The nanobody studied here covers a largely helical face of a toxin from Methylovulum psychrotolerans, along with the strand near the toxin's N-terminus. The surface mixes aromatic and aliphatic side chains with several charged ones.

Target sequence: MGRYLFSNQAAADLADLYCYGYAHHGEQQADAYAESLRQTCHLLADYPLMNRERHEFMPPVHIHHHQQHLIVYRVEFDHIVIVRFLHNRMDIQRHLEDQYDS

Starting nanobody: QVQLQESGGGLEQPGGSLRLSCATSGVSVSRGFIGWYRQAPGKQRELVATFVGRVLPVYADFVEGRFTISRDNAKNTVYLQMNGLRPEDTAVYYCHALVRDSDDRALRHYWGQGTQVTVSS

Predicted complex (target, then binder):
């Protein structure tokens, strides 16, 4: 059974997207969306290679599309690490580069 | 009035265990974000573990399966069971809630005063 863990940035991303959804769509929809993300993170942990590894990023990552967001993750031997939750319109390259020392 | 009161910190040896408690009032521990952050000297406050709405808990990667967040709805309390403690876990641990202001669609951040955890080197 696969496990998933969150980077600090992914946890901050989750808080931000929850606040945004709450403000624009209310608590019920924010909770439902968060639950759908959780269920998808479980799916990715069970089938980590369902998305191809993207070598155009450094380090390489996997990217899964989930409604309004991209779930960016890396695959470890016995679990995955959710690296970011990015909105679909974000510049993936620029936001992944912000993880290093800034 | 939302109030968060942490307890259970202290001095421990490497490999030891502590259980932190956060007694809450004015907020339900079964809704919104509620969980734990920590801040070591000279570092930014960082997530340790949190509940997100009714979904399962979310853990930071450095936890590595050593900590478990839980809640007791009857006591309106959130817990952090910390096992396998390491010197790098030394920090002030804060209870955090992100909850709705009563008449507003906006969420507000609430923080406890913190409880010191020290793991000897």
């Amino acid at each position: 059974m696969g496990r998933y863990l969150f980077s600090n940035q992914a946890a901050a991303d989750l808080a931000d997207l929850y606040c945004y959804g709450y403000a624009h769509h209310g608590e019920q929809q924010a909770d439902a969306y968060a639950e759908s993300l959780r269920q998808t993170c479980h799916l990715l942990a069970d089938y980590p290679l369902m998305n191809r590894e993207r070598h155009e990023f450094m380090p390489p990552v996997h990217i899964h599309h989930h409604q309004q967001h991209l779930i960016v993750y890396r695959v470890e031997f016995d679990h995955i690490v959710i690296v970011r939750f990015l909105h679909n319109r974000m510049d993936i390259q620029r936001h992944l580069e912000d993880q290093y020392d800034s | 009035q939302v109030q968060l009161q942490e307890s259970g910190g202290g001095l421990e040896q490497p490999g030891g265990s502590l259980r932190l408690s956060c007694a809450t009032s004015g907020v339900s521990v079964s809704r919104g974000f509620i969980g734990w952050y920590r801040q070591a000297p000279g570092k930014q406050r960082e997530l340790v573990a949190t509940f997100v709405g009714r979904v399962l808990p979310v853990y930071a990667d450095f936890v590595e399966g050593r900590f478990t967040i839980s809640r007791d709805n009857a006591k309106n309390t959130v817990y952090l069971q910390m096992n396998g403690l390491r010197p790098e876990d030394t920090a002030v641990y804060y209870c955090h809630a992100l909850v709705r202001d009563s008449d507003d669609r906006a969420l507000r951040h609430y923080w406890g005063q913190g409880t010191q955890v020290t793991v000897s080197s």

Every structure and outcome below is computed, and none has been confirmed by experiment. Residues are numbered sequentially along each chain, not by an antibody scheme. All substitutions are in the binder, and each mutant is compared with its parent, the best design up to that point.

Is R31V predicted to be good or bad for binding?

Result: Bad. In the parent, R31 of CDR1 forms a salt bridge with the target's E27. Valine is short and uncharged, so it cannot replace that pairing, and the mutant has no reliable modelled pose. The lost bridge is the likely cause.

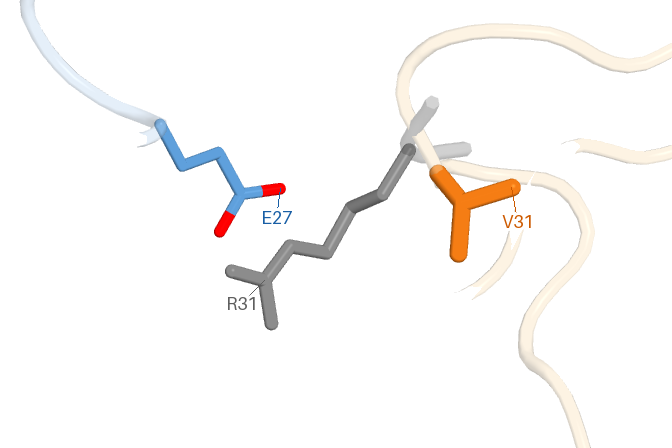
R31V laid onto the parent's pose near target E27, with the old side chain gray, the new one orange and target residues blue. Dashes in these pictures mark polar contacts in a single prediction; the text follows the consensus of the predictions, so the two can differ.

Should we expect L56P to leave binding intact, or change it?

Result: Change it, for the worse. L56 in CDR2 rests against the target's R38, whose long stem offers a nonpolar surface. With proline, the model cannot place the binder confidently. Proline has less reach and restricts the backbone, and either could be responsible.

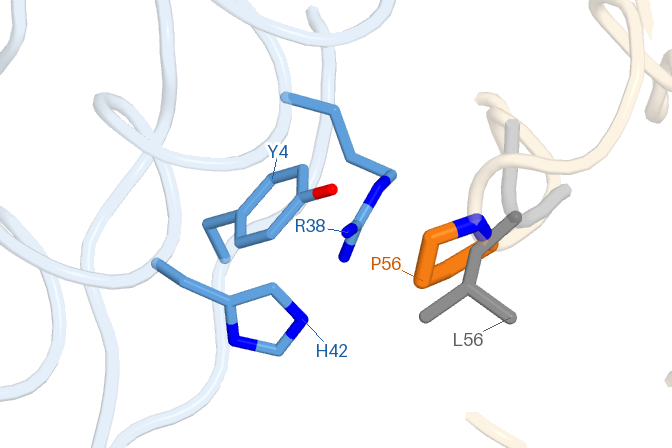
L56P superimposed on the parent's pose, with target Y4, R38 and H42.

Is predicted binding weaker or stronger with L98M?

Result: Neither. L98 in CDR3 lies against the target's C19. The more flexible methionine holds no consistent contact, while binder V58 picks up one with target A11. The C19 contact may be dispensable, or the gain may offset its loss. The parent keeps leucine.

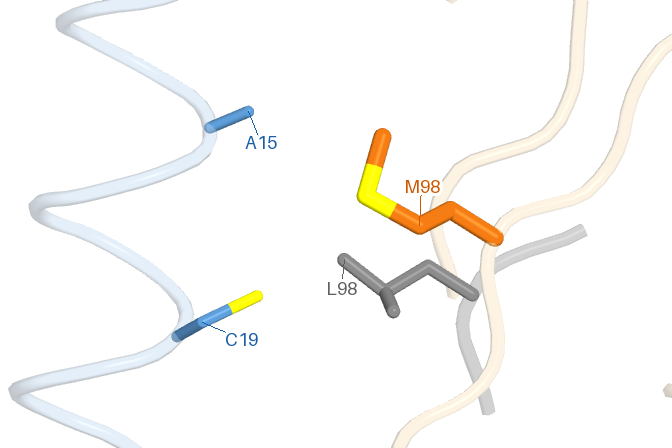
L98M beside target A15 and C19.

Are G32A and R100L together good or bad for predicted binding?

Result: Bad. G32 in CDR1 only grazes the target's Y18 and E27, while R100 in CDR3 leans on the target's Y22. The mutant adds a methyl group at one site and removes a charge at the other, and no dependable pose emerges. Neither substitution can be blamed separately.

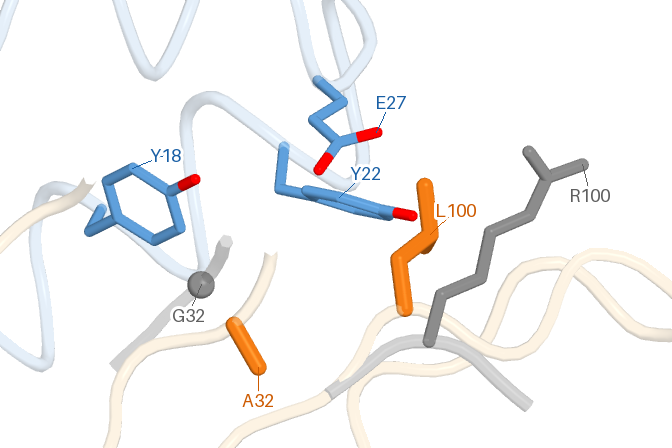
R100L and G32A laid onto the parent's pose, with target Y18, Y22 and E27.

Would R31E be expected to preserve binding or alter it?

Result: Alter it, for the worse. Glutamate puts a negative charge where arginine paired with the target's E27, and the pose becomes uncertain. Both a neutral and an acidic replacement fare poorly, which suggests that the positive partner for E27 matters.

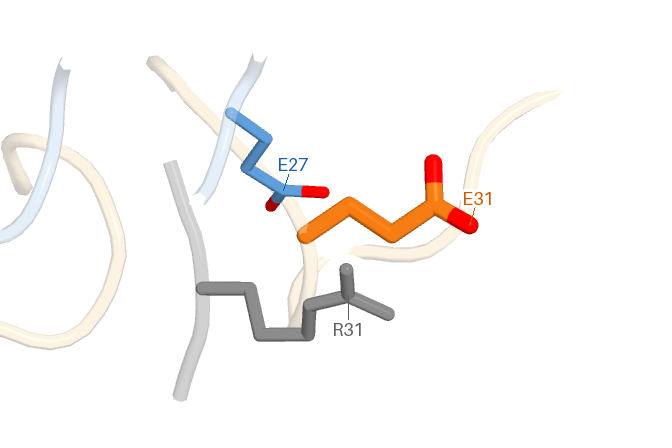
R31E near target E27.

Weaker or stronger in the prediction: the binder with F33R?

Result: Weaker. F33 in CDR1 covers a hydrophobic patch made of the target's L14, A15 and Y18. The arginine mutant finds no trustworthy pose, plausibly because burying a charge against that patch is costly.

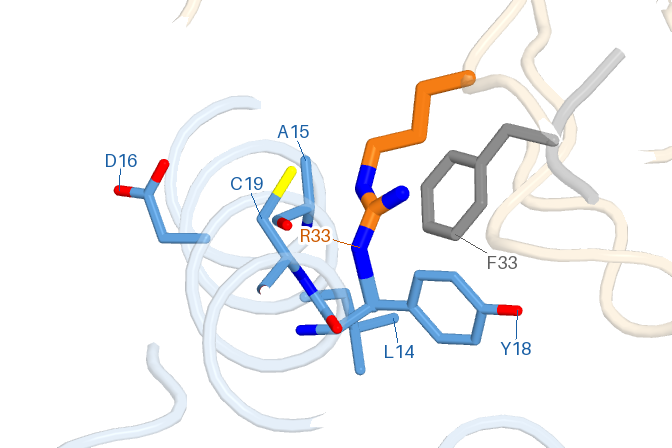
F33R with target L14, A15, D16, Y18 and C19.

Good or bad for modelled binding: G32T?

Result: Neither good nor bad. Glycine only brushes the target's Y18 and E27, and threonine makes no lasting contact, although binder L98 now reaches target A15. Position 32 apparently can accept a side chain, but this one brings no benefit, so glycine stays.

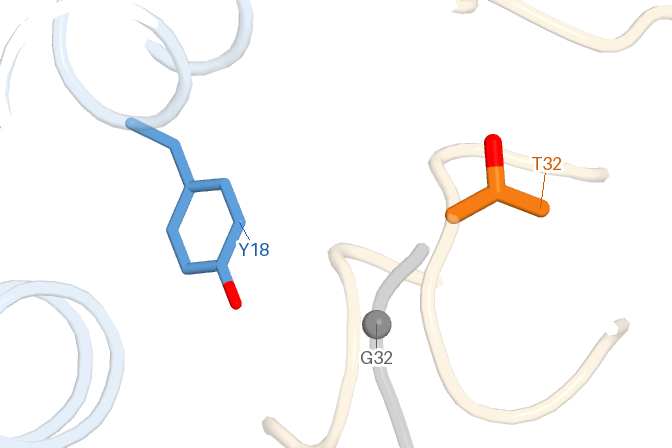
G32T next to target Y18.

Should we expect binding to stay the same with F33I, or to change?

Result: To change, for the better. Isoleucine keeps the contacts with the target's A15 and Y18 and gives up the one with L14. Taken with F33R, this suggests that the patch suits a nonpolar residue and that a compact one fits better than a ring. F33I is carried forward.

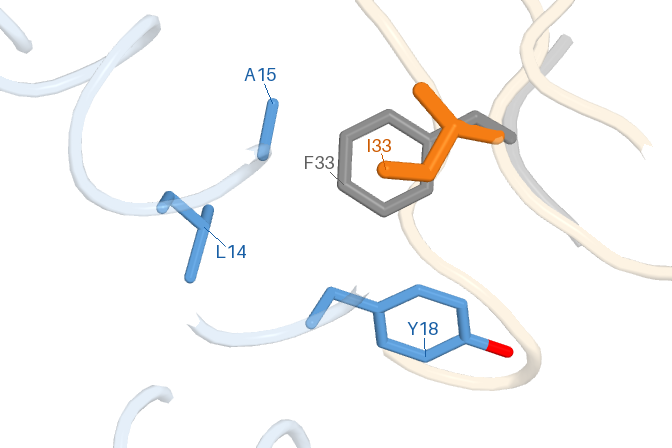
F33I against target L14, A15 and Y18.

Does P57I make predicted binding weaker or stronger?

Result: Much stronger. Proline and isoleucine at this CDR2 position both make only glancing contact with the target's Y4, so the contacts do not explain the gain. Removing proline may let the backbone settle more favorably between binder L56 and V58, which both touch the target. The parent now carries F33I and P57I.

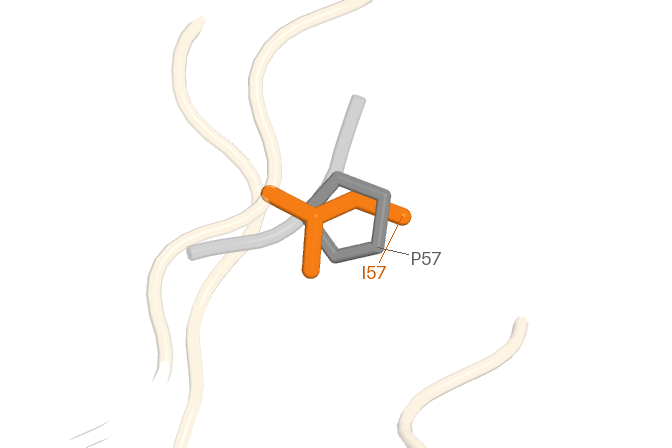
P57I, with no target residue close enough to be drawn.

Is R100F good or bad for the predicted interaction?

Result: Very bad. In the present parent, R100 scarcely meets the target's Y22, whereas phenylalanine presses against both Y22 and A23. However, binder L98 leaves target C19, binder L107 leaves target Y18, and the backbone of binder L47 loses its hydrogen bond to target N8. The rigid ring seems to win local contact by unseating other parts of the binder.

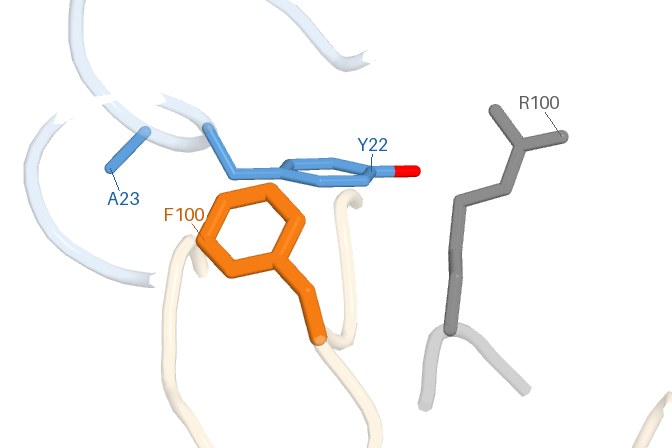
R100F beside target Y22 and A23.

Is V58I expected to leave binding as it is, or change it?

Result: Change it, for the worse. V58 in CDR2 sits on the target's F6, and isoleucine extends to target A11 and L14 as well. Meanwhile, the backbone hydrogen bond from binder L47 to target N8 disappears. Valine may already fill this space, so that even one more carbon displaces the neighboring framework.

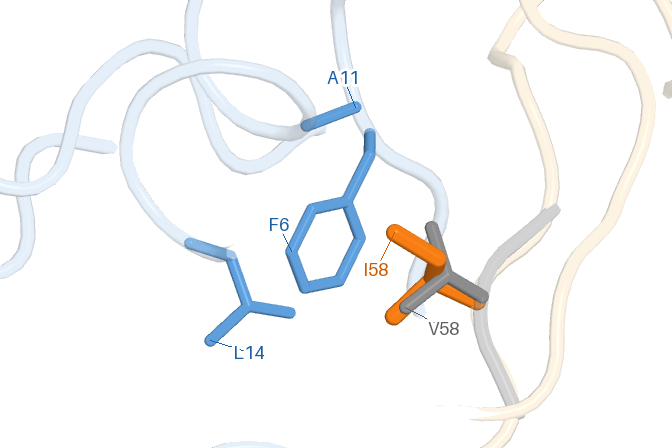
V58I among target F6, A11 and L14.

Weaker or stronger, as computed: the binder with R54I?

Result: Much weaker. R54 in CDR2 lies at the edge of contact with the target's D31. Isoleucine packs against that aspartate but offers nothing to its charge. Binder R31 gains packing against target E27, while binder D61 loses target V81 and binder L107 loses target Y18. A positive residue probably suits this acidic area even without close contact.

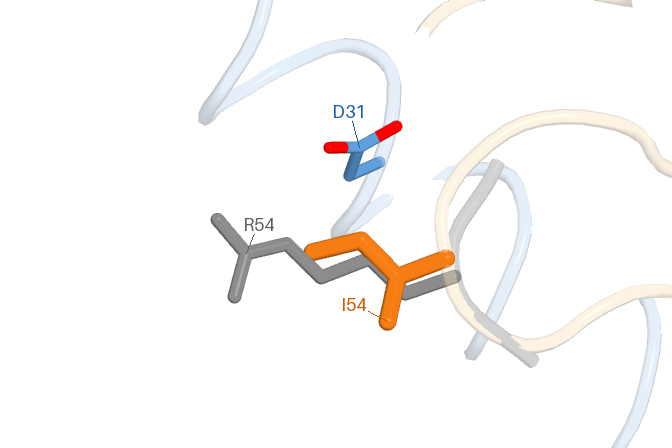
R54I near target D31.

Does the model find L56D good or bad for binding?

Result: Very bad. In this parent, L56 nestles among the target's L14, A34 and R38. Aspartate might seem a partner for R38, but it would also put a charge beside the nonpolar L14 and A34, and the mutant has no convincing pose. As with L56P, the loss of a long hydrophobic side chain is a reasonable explanation.

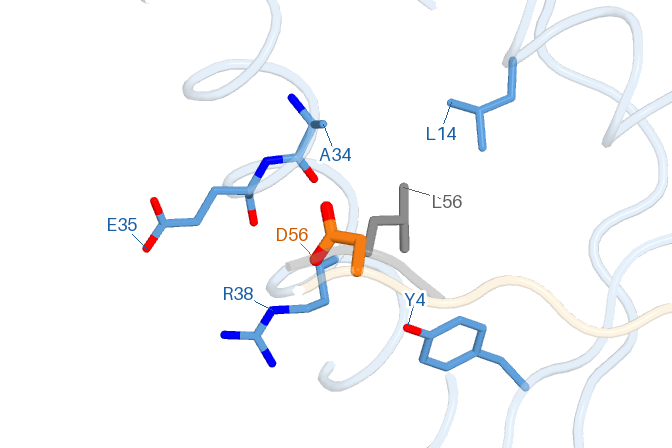
L56D laid onto the parent's pose, with target Y4, L14, A34, E35 and R38.

Should we expect G32N to leave binding intact, or change it?

Result: Change it, greatly for the worse. Glycine's faint contacts with the target's Y18 and E27 give way to no stable contact at all. Binder R54 gains a salt bridge with target E27, and binder R100 reaches target A23. But binder V55 loses target E35 and R38, and binder D61 loses target V81. Since threonine was tolerated in an earlier parent, size alone is a doubtful explanation, and asparagine may instead rearrange the loops.

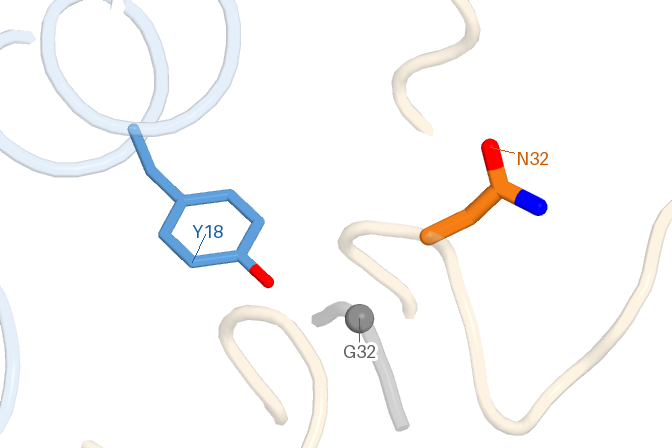
G32N next to target Y18.

Is binding predicted to be weaker or stronger with L98K and R100M?

Result: Much weaker. Lysine keeps leucine's contact with the target's C19 and adds a salt bridge to target D16. Methionine lies against target Y22 and A23, where arginine had little contact. Yet binder Y59 and D61 lose their backbone hydrogen bonds with target F6, and binder V55 loses target R38. Whichever substitution is responsible, the CDR3 gains appear not to repay the broken pairing with the target's strand.

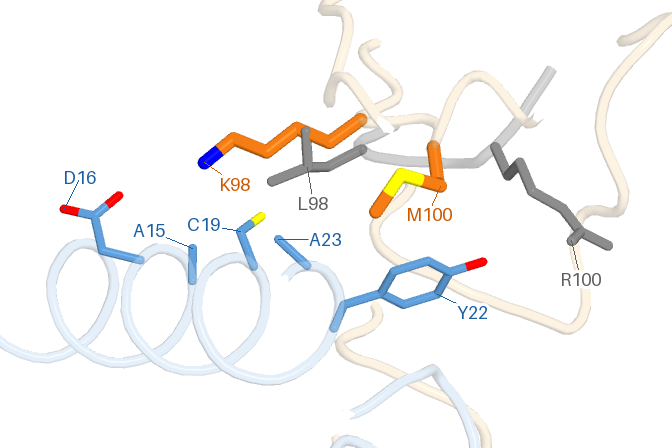
L98K and R100M with target A15, D16, C19, Y22 and A23.

Good or bad for predicted binding: G53V with L98Y?

Result: Very bad. G53 in CDR2 skims the target's Y18 and D31, and binder L98 rests on target C19. Both substitutions add bulk, and the model settles on no clear pose. Crowding is plausible at either site, but the pair does not show which.

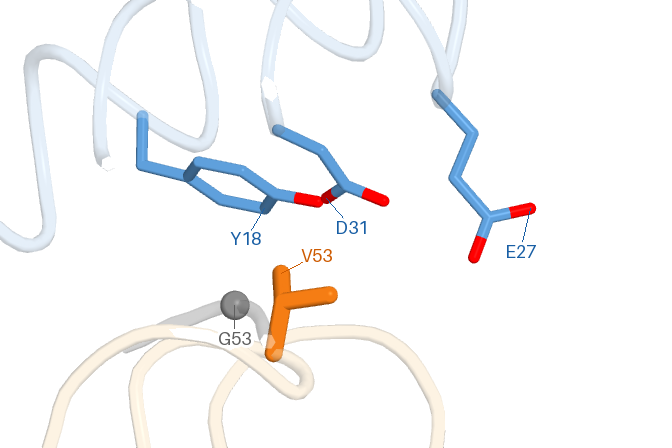
G53V with target Y18, E27 and D31.

Would we expect V55I and L98E to preserve binding or alter it?

Result: Alter it, much for the worse. V55 in CDR2 touches the target's E35 and R38, while isoleucine retains only E35. Glutamate at 98 still meets target C19, but binder D61 loses target V81. An acid near the target's D16 could be unfavorable, as could the altered fit at 55, and the two effects cannot be separated.

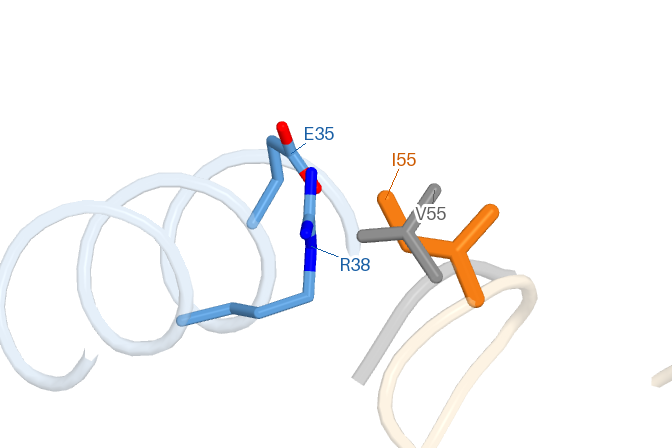
V55I beside target E35 and R38.

Weaker or stronger in the model: the binder with I57W and Y59P?

Result: Much weaker. Where isoleucine hardly reached the target's Y4, tryptophan contacts target F6, L14, L37, R38, C41 and F85. Proline at 59 has no amide hydrogen, and tyrosine's backbone hydrogen bond to target F6 gives way to light contact with Y4, L5 and F6.

The binder shifts. Its A60 forms a backbone hydrogen bond with target Y4, and its L47 and V55 meet target F6 and D31, respectively. It loses the bridge from R31 to target E27, the bond from L47 to target N8 and the contact of V55 with target R38. Extensive new packing seems not to compensate, though either substitution could drive the shift.

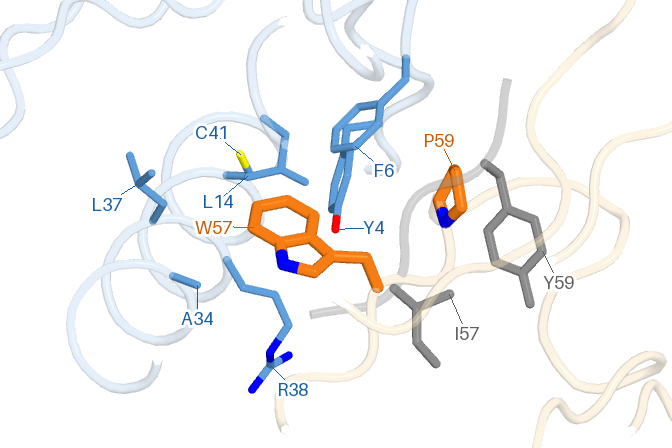
I57W and Y59P with target Y4, F6, L14, A34, L37, R38 and C41.

Are L56M and R100S predicted to be good or bad for binding?

Result: Good. Methionine keeps leucine's contacts with the target's L14, A34 and R38 and also reaches L37. Serine sits against target Y22, which arginine only brushed, while binder V55 loses target R38. A flexible hydrophobic chain may fill the groove better, and a small residue may ease the fit of CDR3, but neither is tested alone. Both are carried forward.

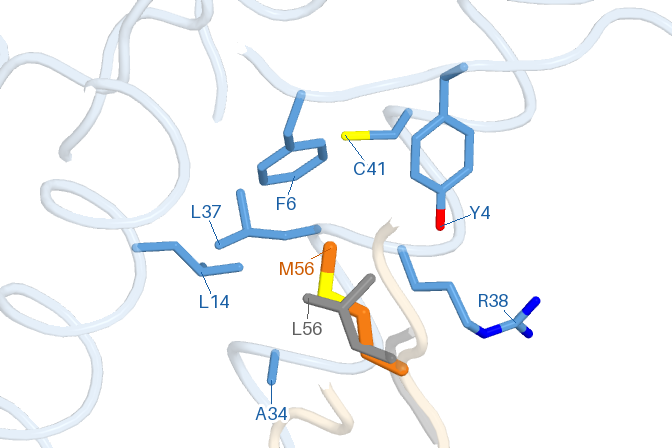
L56M with target Y4, F6, L14, A34, L37, R38 and C41.

The best design overall carries F33I, P57I, L56M and R100S. Its modelled interface is confident, and it is predicted to bind far better than the starting nanobody.

Final sequence: QVQLQESGGGLEQPGGSLRLSCATSGVSVSRGIIGWYRQAPGKQRELVATFVGRVMIVYADFVEGRFTISRDNAKNTVYLQMNGLRPEDTAVYYCHALVSDSDDRALRHYWGQGTQVTVSS

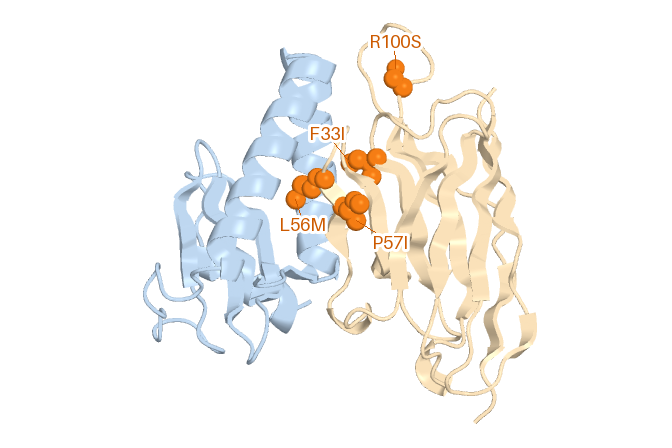
The whole final complex, with the target pale blue, the binder pale orange and the side chains that differ from the start as orange spheres.

For this target, the predictions favor hydrophobic side chains of moderate size on the helical face. Binder I33 covers target A15 and Y18, V52 covers L14 and Y18, and M56 fits among L14, A34, L37 and R38. In CDR3, L98 and L107 lie over the target's C19, L107 also meets Y18, and S100, R105 and L107 surround Y22. Positive side chains suit the acidic area, where binder R31 and R54 pair with target E27 and D31.

At the target's strand, the predictions favor keeping the backbone hydrogen bonds from binder Y59 and D61 to F6, with valine at 58 and isoleucine rather than proline at 57. Nearby, binder D61 forms a salt bridge with target R74, and the backbone of binder L47 bonds to target N8.

The changes to avoid, on these predictions, are arginine at binder position 33, aspartate or proline at 56, loss of the positive charge at 31 or 54, asparagine at 32, and a larger residue at 58 or phenylalanine at 100. A new local contact tends not to pay when it costs the binder its established contacts elsewhere.